# An antibody Fv against an ACT domain-containing protein

An exposed phenylalanine lay on a β-strand of the target, an ACT domain-containing protein from Verrucomicrobiota, in a site bordered by loops bearing charged and aromatic side chains.

Target sequence: MRLKQISVFLENTPGHLEGVCKAVADAGVNLETITIAETKEYGIVRAVVDNPEKAAEALKSAGYFAKIVEVLAVEVDDKPGALLSILKKTSSAGLNIEYMYALTRPFRDKPVMAMSFKDIGAAEKLLSE

Starting antibody Fv: VH: QVQLVQSGAEVKKPGASVKVSCKASGYTDEPFTEHWVRQAPGQGLEWMGRIGIHRGYTKYAPRLQDRVTMTRDTSTSTVYMELSSLRSEDTAVYYCARLVFHENNPEKAEEYWGQGTTVTVSS VL: DVVMTQSPLSLPVTLGQPASISCKSSQSLLDKYGHNYLNWFQQRPGQSPRRLIYKASNRDSGVPDRFSGSGSGTDFTLKISRVEAEDVGVYYCMQSDDEPWTFGQGTRLEIK

The two are predicted to dock like this:
Amino acid sequence: MRLKQISVFLENTPGHLEGVCKAVADAGVNLETITIAETKEYGIVRAVVDNPEKAAEALKSAGYFAKIVEVLAVEVDDKPGALLSILKKTSSAGLNIEYMYALTRPFRDKPVMAMSFKDIGAAEKLLSE
Amino acid sequence: QVQLVQSGAEVKKPGASVKVSCKASGYTDEPFTEHWVRQAPGQGLEWMGRIGIHRGYTKYAPRLQDRVTMTRDTSTSTVYMELSSLRSEDTAVYYCARLVFHENNPEKAEEYWGQGTTVTVSS
Amino acid sequence: DVVMTQSPLSLPVTLGQPASISCKSSQSLLDKYGHNYLNWFQQRPGQSPRRLIYKASNRDSGVPDRFSGSGSGTDFTLKISRVEAEDVGVYYCMQSDDEPWTFGQGTRLEIK
């Protein structure tokens, strides 16, 4: 199942994360999941929100570089080794996970992971079987 | 493919200012930082500063910070570098260099250079 | 400011022979994640600089595999395994670990 993610590119300086959250909140958009990845040159805030188009527009209006990207929402059985089994399957198929994170507040019984792939279509097909 | 085109050569007198533009050919929806580097005749390269991903964020080399300003035109892919209170030692070729970042490959920024702009400061 | 020191400053080379350029920094360029923020640039006559190597050892896109970078901390080397006529120009190392970014003095590579 494909999921829309907001990616916001930031300078590695204090206060930018607060500004991102303020822009999203001012637009009335609920922040469901957030994670931050940083390099020496910049940071990326990756967020799942209830209205990605509205959030992206609010962020752009606030002067941030924001884009909507697709990630794969992958259900993981709530038992030992379940994630490892999925990783072995994607690895054996040569499908590299670029990054992943757990989604908070799942409305279903099972944990859900957001996973990024270079070829999301191939990954979706592989994991739907 | 990004291609950077800079404004033409300029001749200035000491005490004047110069404003050099750097424009990306075509449109790209990718975040970037832009760096300015200059090269005096027969000399090596000197980093002048950068403009950041967020509009309005800048960092300048300490020995130039009182004289250099970098701005971005949000309606075009154009960045400007302005150097004031020009001196004869500011005679150089001025280059823009753009680092373009990608969401799915954070380990490598792609680097592009403008063709250079010759600025001559003479009495 | 981090001082970058290149040697040699002039490098005459016979076509087809290897070339090696040394770059030393006044402080370590190694971060806590194991990355060295050392870059190598080529400037051919009359042209803009072109990045050859980033993070000490990674070739940039379209750079021939006869170019390689190595080293860590304060000592770095650019090697050209077999020099070709198109390799004539000035080579610069540049540290991107601390602002202001700083360049070495340049090494002029010439065909003998």

All structures and binding changes were computed predictions, not measurements. Numbering is sequential along each chain. Binder residues are marked VH or VL, and unmarked residues belong to the target.

## The Phe9 patch and the Lys40 loop

The first design combined VH P31F and VH H54L. VH Pro31 had rested on Phe9 and Phe65, while VH His54 touched His16, Gly63 and Tyr64 and made a backbone hydrogen bond to Glu11. For predicted binding, the pair was harmful, and the start remained the current lead. The new ring added Glu11 and Tyr42, but VH Ile53 lost Phe9, and neither it nor the leucine bonded to Glu11. Crowding or lost hydrogen bonds could explain the decline.

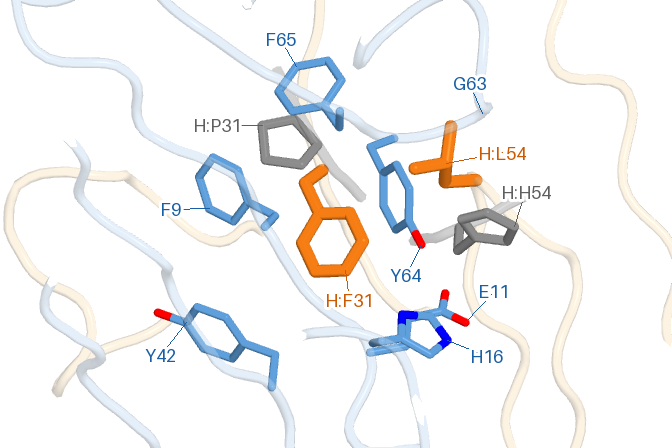
VH P31F and H54L near Phe9, Glu11 and Phe65, with old side chains gray, new ones orange and target residues blue. The close-ups each come from a single predicted structure, whose polar contacts are dashed; the text counts only contacts that most of the models share.

VH Y57M and VL Y37V replaced two tyrosines, the first against Glu11 and Thr13, the second against Lys40. This variant showed no appreciable change in computed affinity and was set aside. Methionine kept only Glu11, and valine made no steady contact. VL Tyr33 now met Glu38, Thr39 and Lys40, perhaps compensating.

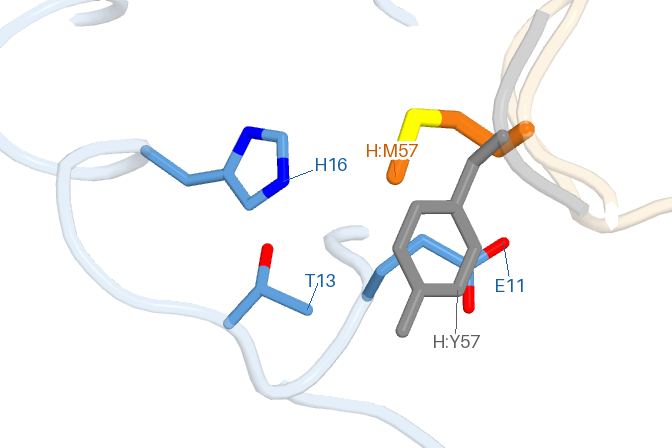
VH Y57M with Glu11, Thr13 and His16.

VL Y37F and VL D97G altered two partners of Lys40: the tyrosine lay against it, and the aspartate formed a salt bridge and a backbone hydrogen bond. Modelled binding held, and neither substitution was kept. The ring contact and backbone bond survived, suggesting that the lost salt bridge contributed little.

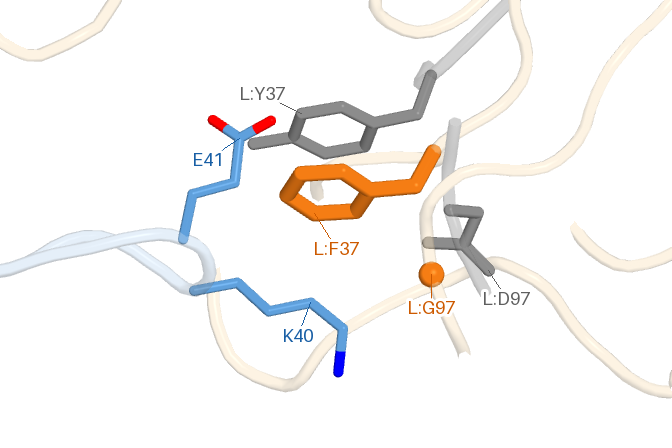
VL Y37F and D97G with Lys40 and Glu41.

Next came VH E30S, at a glutamate paired with Lys67, and VH F101Y, at a ring touching Glu41 and Tyr42. Predicted affinity stayed about the same, leaving the current lead in place. Serine only grazed Phe65, while tyrosine met Phe9 and Tyr42. This salt bridge also seemed dispensable, as ion pairs competing with water often are.

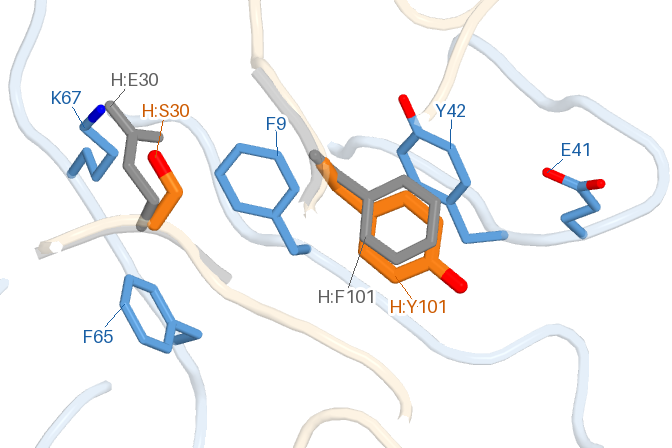
VH E30S and F101Y with Phe9, Tyr42, Phe65 and Lys67.

VH F101V shrank that same ring beside Glu41 and Tyr42, while VL Y37W enlarged the one on Lys40. The binder was expected to be about as potent as the current lead, which was retained. Valine reached Phe9 and Tyr42, tryptophan stayed on Lys40, and other VH residues gained Phe65 and Ile44. VH position 101 apparently did not require an aromatic ring.

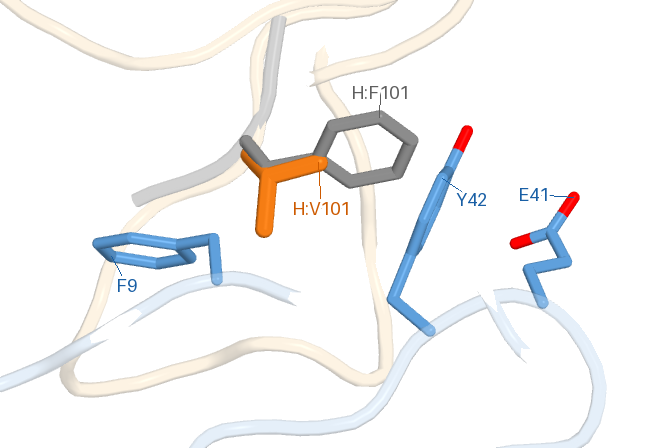
VH F101V with Phe9, Glu41 and Tyr42.

## The backbone beside Glu11

VH H54N replaced the histidine contacting Glu11, His16, Gly63 and Tyr64, and VH N104D replaced an asparagine lying against Glu98. Together they produced essentially unaltered binding in the prediction and were not adopted. VH Asn54 hydrogen-bonded to Glu11 and the backbones of Phe9 and Phe65. The aspartate, however, put a negative charge beside Glu98, possibly cancelling a benefit.

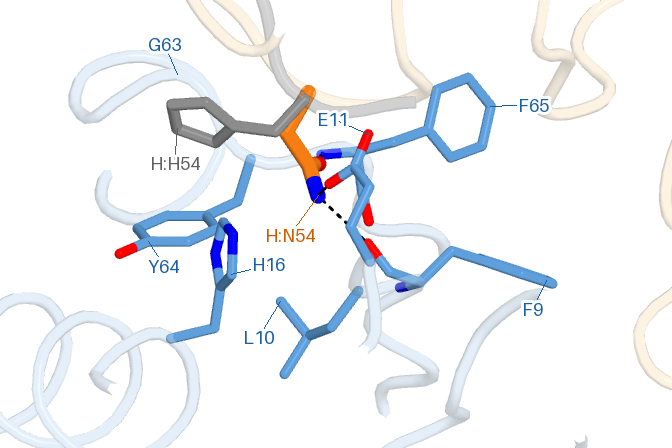
VH H54N with Phe9, Glu11, Tyr64 and Phe65.

The same VH H54N substitution was then paired with VL Y37H, at the tyrosine on Lys40. For predicted binding this was beneficial, and the design became the current lead. Asparagine, whose amide both donates and accepts hydrogen bonds, formed its network again. VL His37 kept Lys40 and added a hydrogen bond to Glu41. Either or both could have helped, since neither was tested alone.

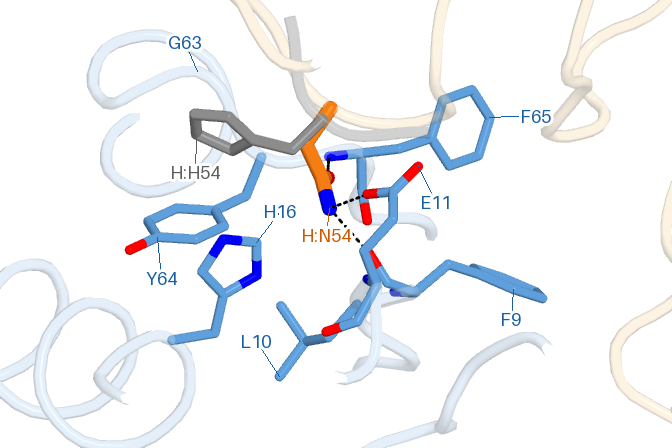
VH H54N amid Phe9, Glu11, His16 and Phe65.

## The surfaces around Tyr42 and Glu11

VH P106I changed a proline that touched Thr39 and made a backbone hydrogen bond to Tyr42. With it, VL D97Y replaced the aspartate paired with Lys40. The variant showed a gain in computed affinity, and both substitutions were carried forward. Isoleucine kept the bond and spread across Ala37, Glu38, Thr39, Tyr42 and Ile44. Tyrosine gave up the salt bridge but retained the other Lys40 contacts. Broader nonpolar packing was a plausible cause, though the two effects were not separated.

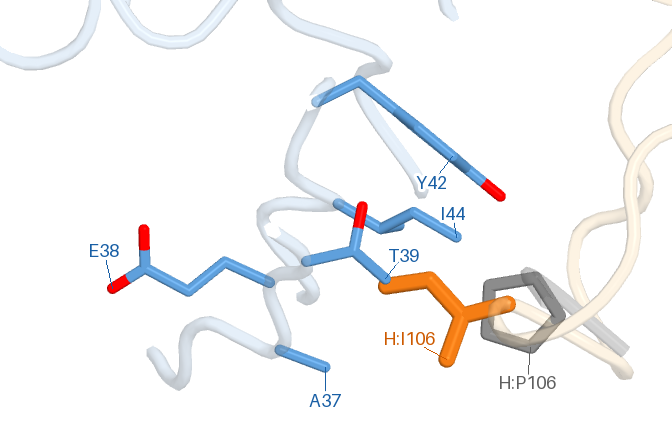
VH P106I with Ala37, Thr39, Tyr42 and Ile44.

VH I53R and VH H102M followed. The isoleucine had lain against Phe9 and Glu11, with a backbone bond to the latter, whereas the histidine only brushed Phe9, Tyr42 and Ile44. Modelled binding worsened, and the pair was dropped. Arginine contacted only Phe65, methionine grazed Ile44, and VH positions 53 and 54 both lost their backbone bonds to Glu11. A long, charged side chain probably unsettled the loop on this aromatic patch.

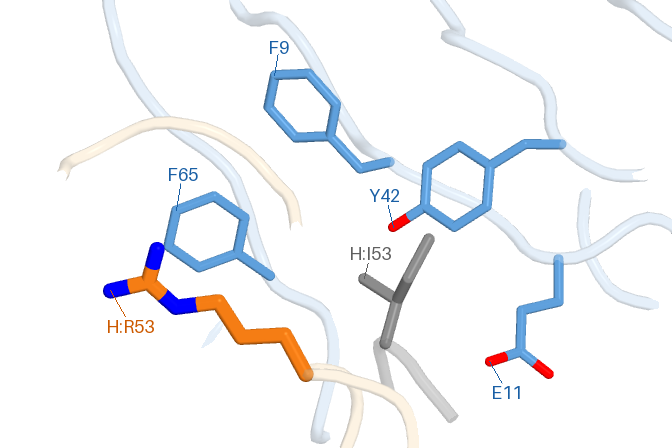
VH I53R with Phe9, Glu11, Tyr42 and Phe65.

VH Y57T removed a ring that touched Glu11 and hydrogen-bonded to His16, and VL Y97L removed one lying on Lys40. Predicted affinity stayed roughly level, so the current lead stood. Threonine hydrogen-bonded to Glu11, but leucine lost the backbone bond to Lys40 and scarcely reached it. A gain and a loss may have balanced.

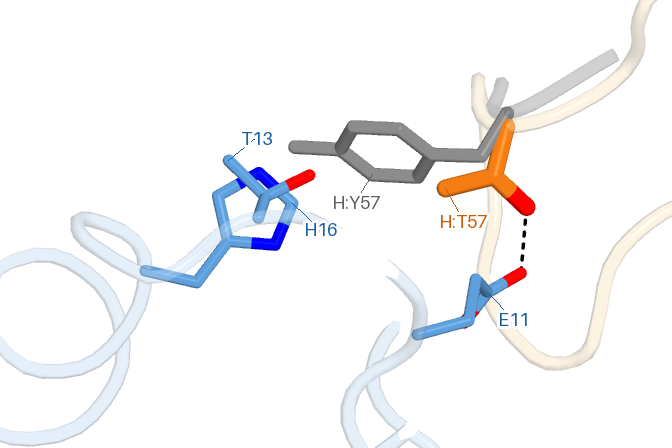
VH Y57T with Glu11, Thr13 and His16.

VH Y57T, at the tyrosine beside Glu11 and His16, was next joined by VH A109V, at an alanine with no steady target contact. The pair was predicted to make the binder more potent, and both entered the current lead. Threonine again bonded to Glu11, valine brushed Tyr42, and VH Arg55 gained a bond to the Ala62 backbone. The short hydroxyl side chain may have paid off with VL Tyr97 intact, although valine could also have contributed.

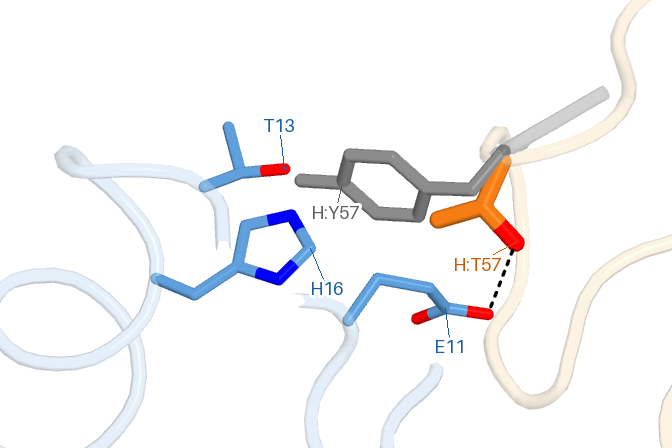
VH Y57T beside Glu11, Thr13 and His16.

VH I53Y altered the isoleucine on Phe9, Glu11 and Phe65, and VL Y33H the tyrosine on Thr39 and Lys40. They produced much the same computed binding and were left behind. Unlike arginine, VH Tyr53 preserved the packing and backbone bond, and it added Leu10. Meanwhile VH Asn54 lost a bond to Glu11 and VL His33 only skimmed Lys40, perhaps offsetting that addition.

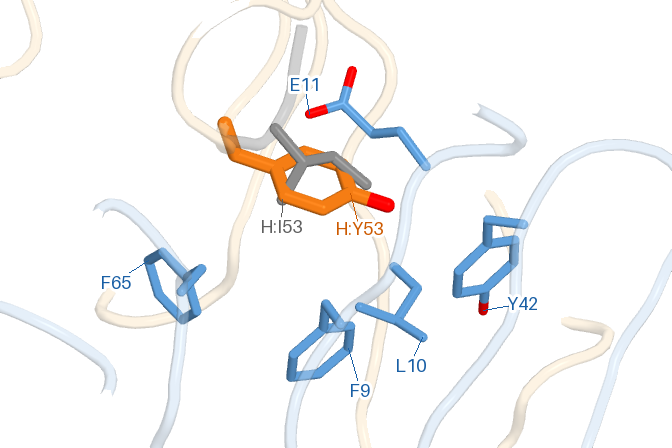
VH I53Y with Phe9, Leu10, Glu11 and Phe65.

## The strands beneath CDR-H3

VH E103W came with VL H37K. The glutamate had hydrogen-bonded to Gln5, Ser7 and Tyr99 and formed a salt bridge with Arg46; the histidine had touched Lys40 and bonded to Glu41. For predicted binding the pair was inconsequential, and it was not kept. Tryptophan retained a backbone bond to Arg46 and covered a surface including Phe9, Ile44 and Phe65, while lysine formed a salt bridge with Glu41. These contacts may have made up for the lost polar network.

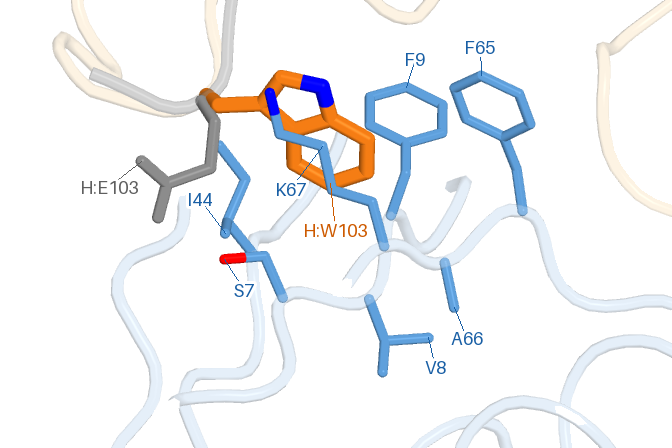
VH E103W with Ser7, Phe9, Ile44 and Phe65.

VH P31F, at the proline on Phe9 and Phe65, was combined with VH I106H, at the isoleucine reaching from Ala37 to Ile44. The variant showed a large loss in predicted affinity and was discarded. Histidine kept only a faint contact with Tyr42, and VH Ile53 lost its packing against Phe9 and Glu11. Both designs containing VH Phe31 separated VH Ile53 from Phe9, suggesting crowding, here probably compounded by the lost packing at VH position 106.

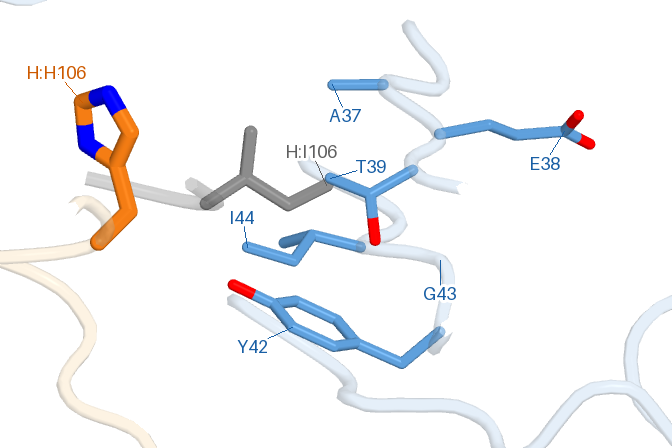
VH I106H with Ala37, Thr39, Tyr42 and Ile44.

VH E103I replaced the glutamate linked to Gln5, Ser7, Arg46 and Tyr99, and VH N104Y the asparagine hydrogen-bonded to Glu98. Modelled binding worsened sharply, and the current lead stayed. Isoleucine touched Phe9, Lys67 and Val69, and tyrosine lay against Glu98, but all their predecessors' polar bonds were gone. That included the backbone bond to Arg46 that tryptophan had preserved, which might explain the contrast, though either substitution could have been responsible.

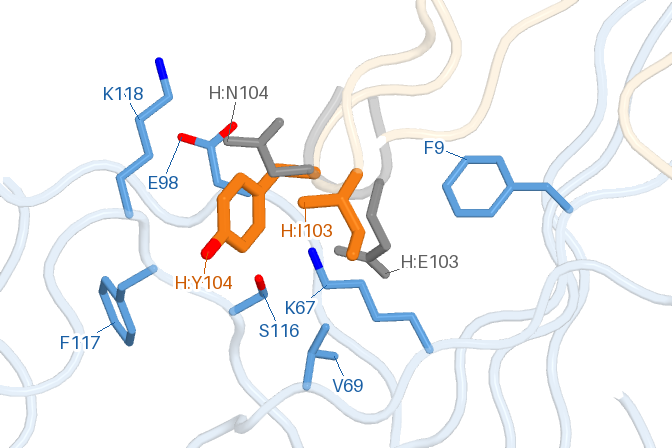
VH E103I and N104Y with Phe9, Lys67, Val69 and Glu98.

## The whole interface

The best design carried VH H54N, Y57T, P106I and A109V with VL Y37H and D97Y. Its predicted binding was far better than that of the start, and its interface was modelled with confidence.

Final sequence: VH: QVQLVQSGAEVKKPGASVKVSCKASGYTDEPFTEHWVRQAPGQGLEWMGRIGINRGTTKYAPRLQDRVTMTRDTSTSTVYMELSSLRSEDTAVYYCARLVFHENNIEKVEEYWGQGTTVTVSS VL: DVVMTQSPLSLPVTLGQPASISCKSSQSLLDKYGHNHLNWFQQRPGQSPRRLIYKASNRDSGVPDRFSGSGSGTDFTLKISRVEAEDVGVYYCMQSYDEPWTFGQGTRLEIK

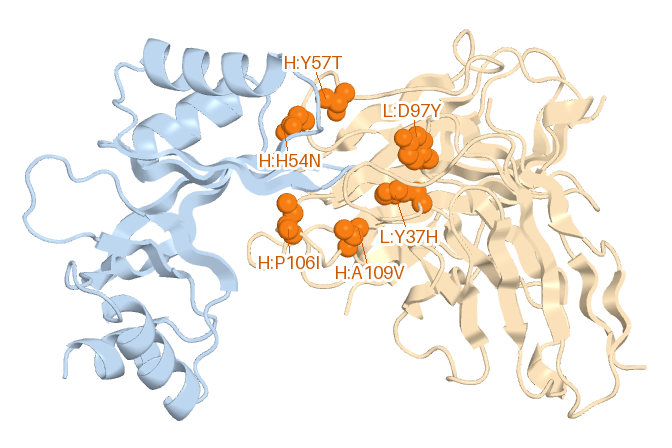
The final complex, with the target pale blue, the binder pale orange and side chains that differ from the start as orange spheres.

The predictions favored nonpolar packing on the target's strands: compact VH Pro31 and hydrophobic VH Ile53 over Phe9 and Phe65, and branched VH Ile106 beside Tyr42 and Ile44. Around Glu11 they favored short hydrogen-bonding side chains, VH Asn54 and VH Thr57. At Lys40 and Glu41 they favored polar VL His37 together with VL Tyr97 and its backbone bond. VH Glu103 and neutral VH Asn104 held Arg46, Glu98 and Tyr99, although tryptophan was tolerated in place of the glutamate.

Because substitutions came in pairs, these preferences remained inferences. The salt bridges to Lys40 and Lys67 and the ring at VH position 101 appeared optional. The predictions disfavored designs with a bulky ring at VH 31, arginine at VH 53, leucine at VH 54 or histidine at VH 106, and the design that stripped the polar bonds from VH 103 and 104 together.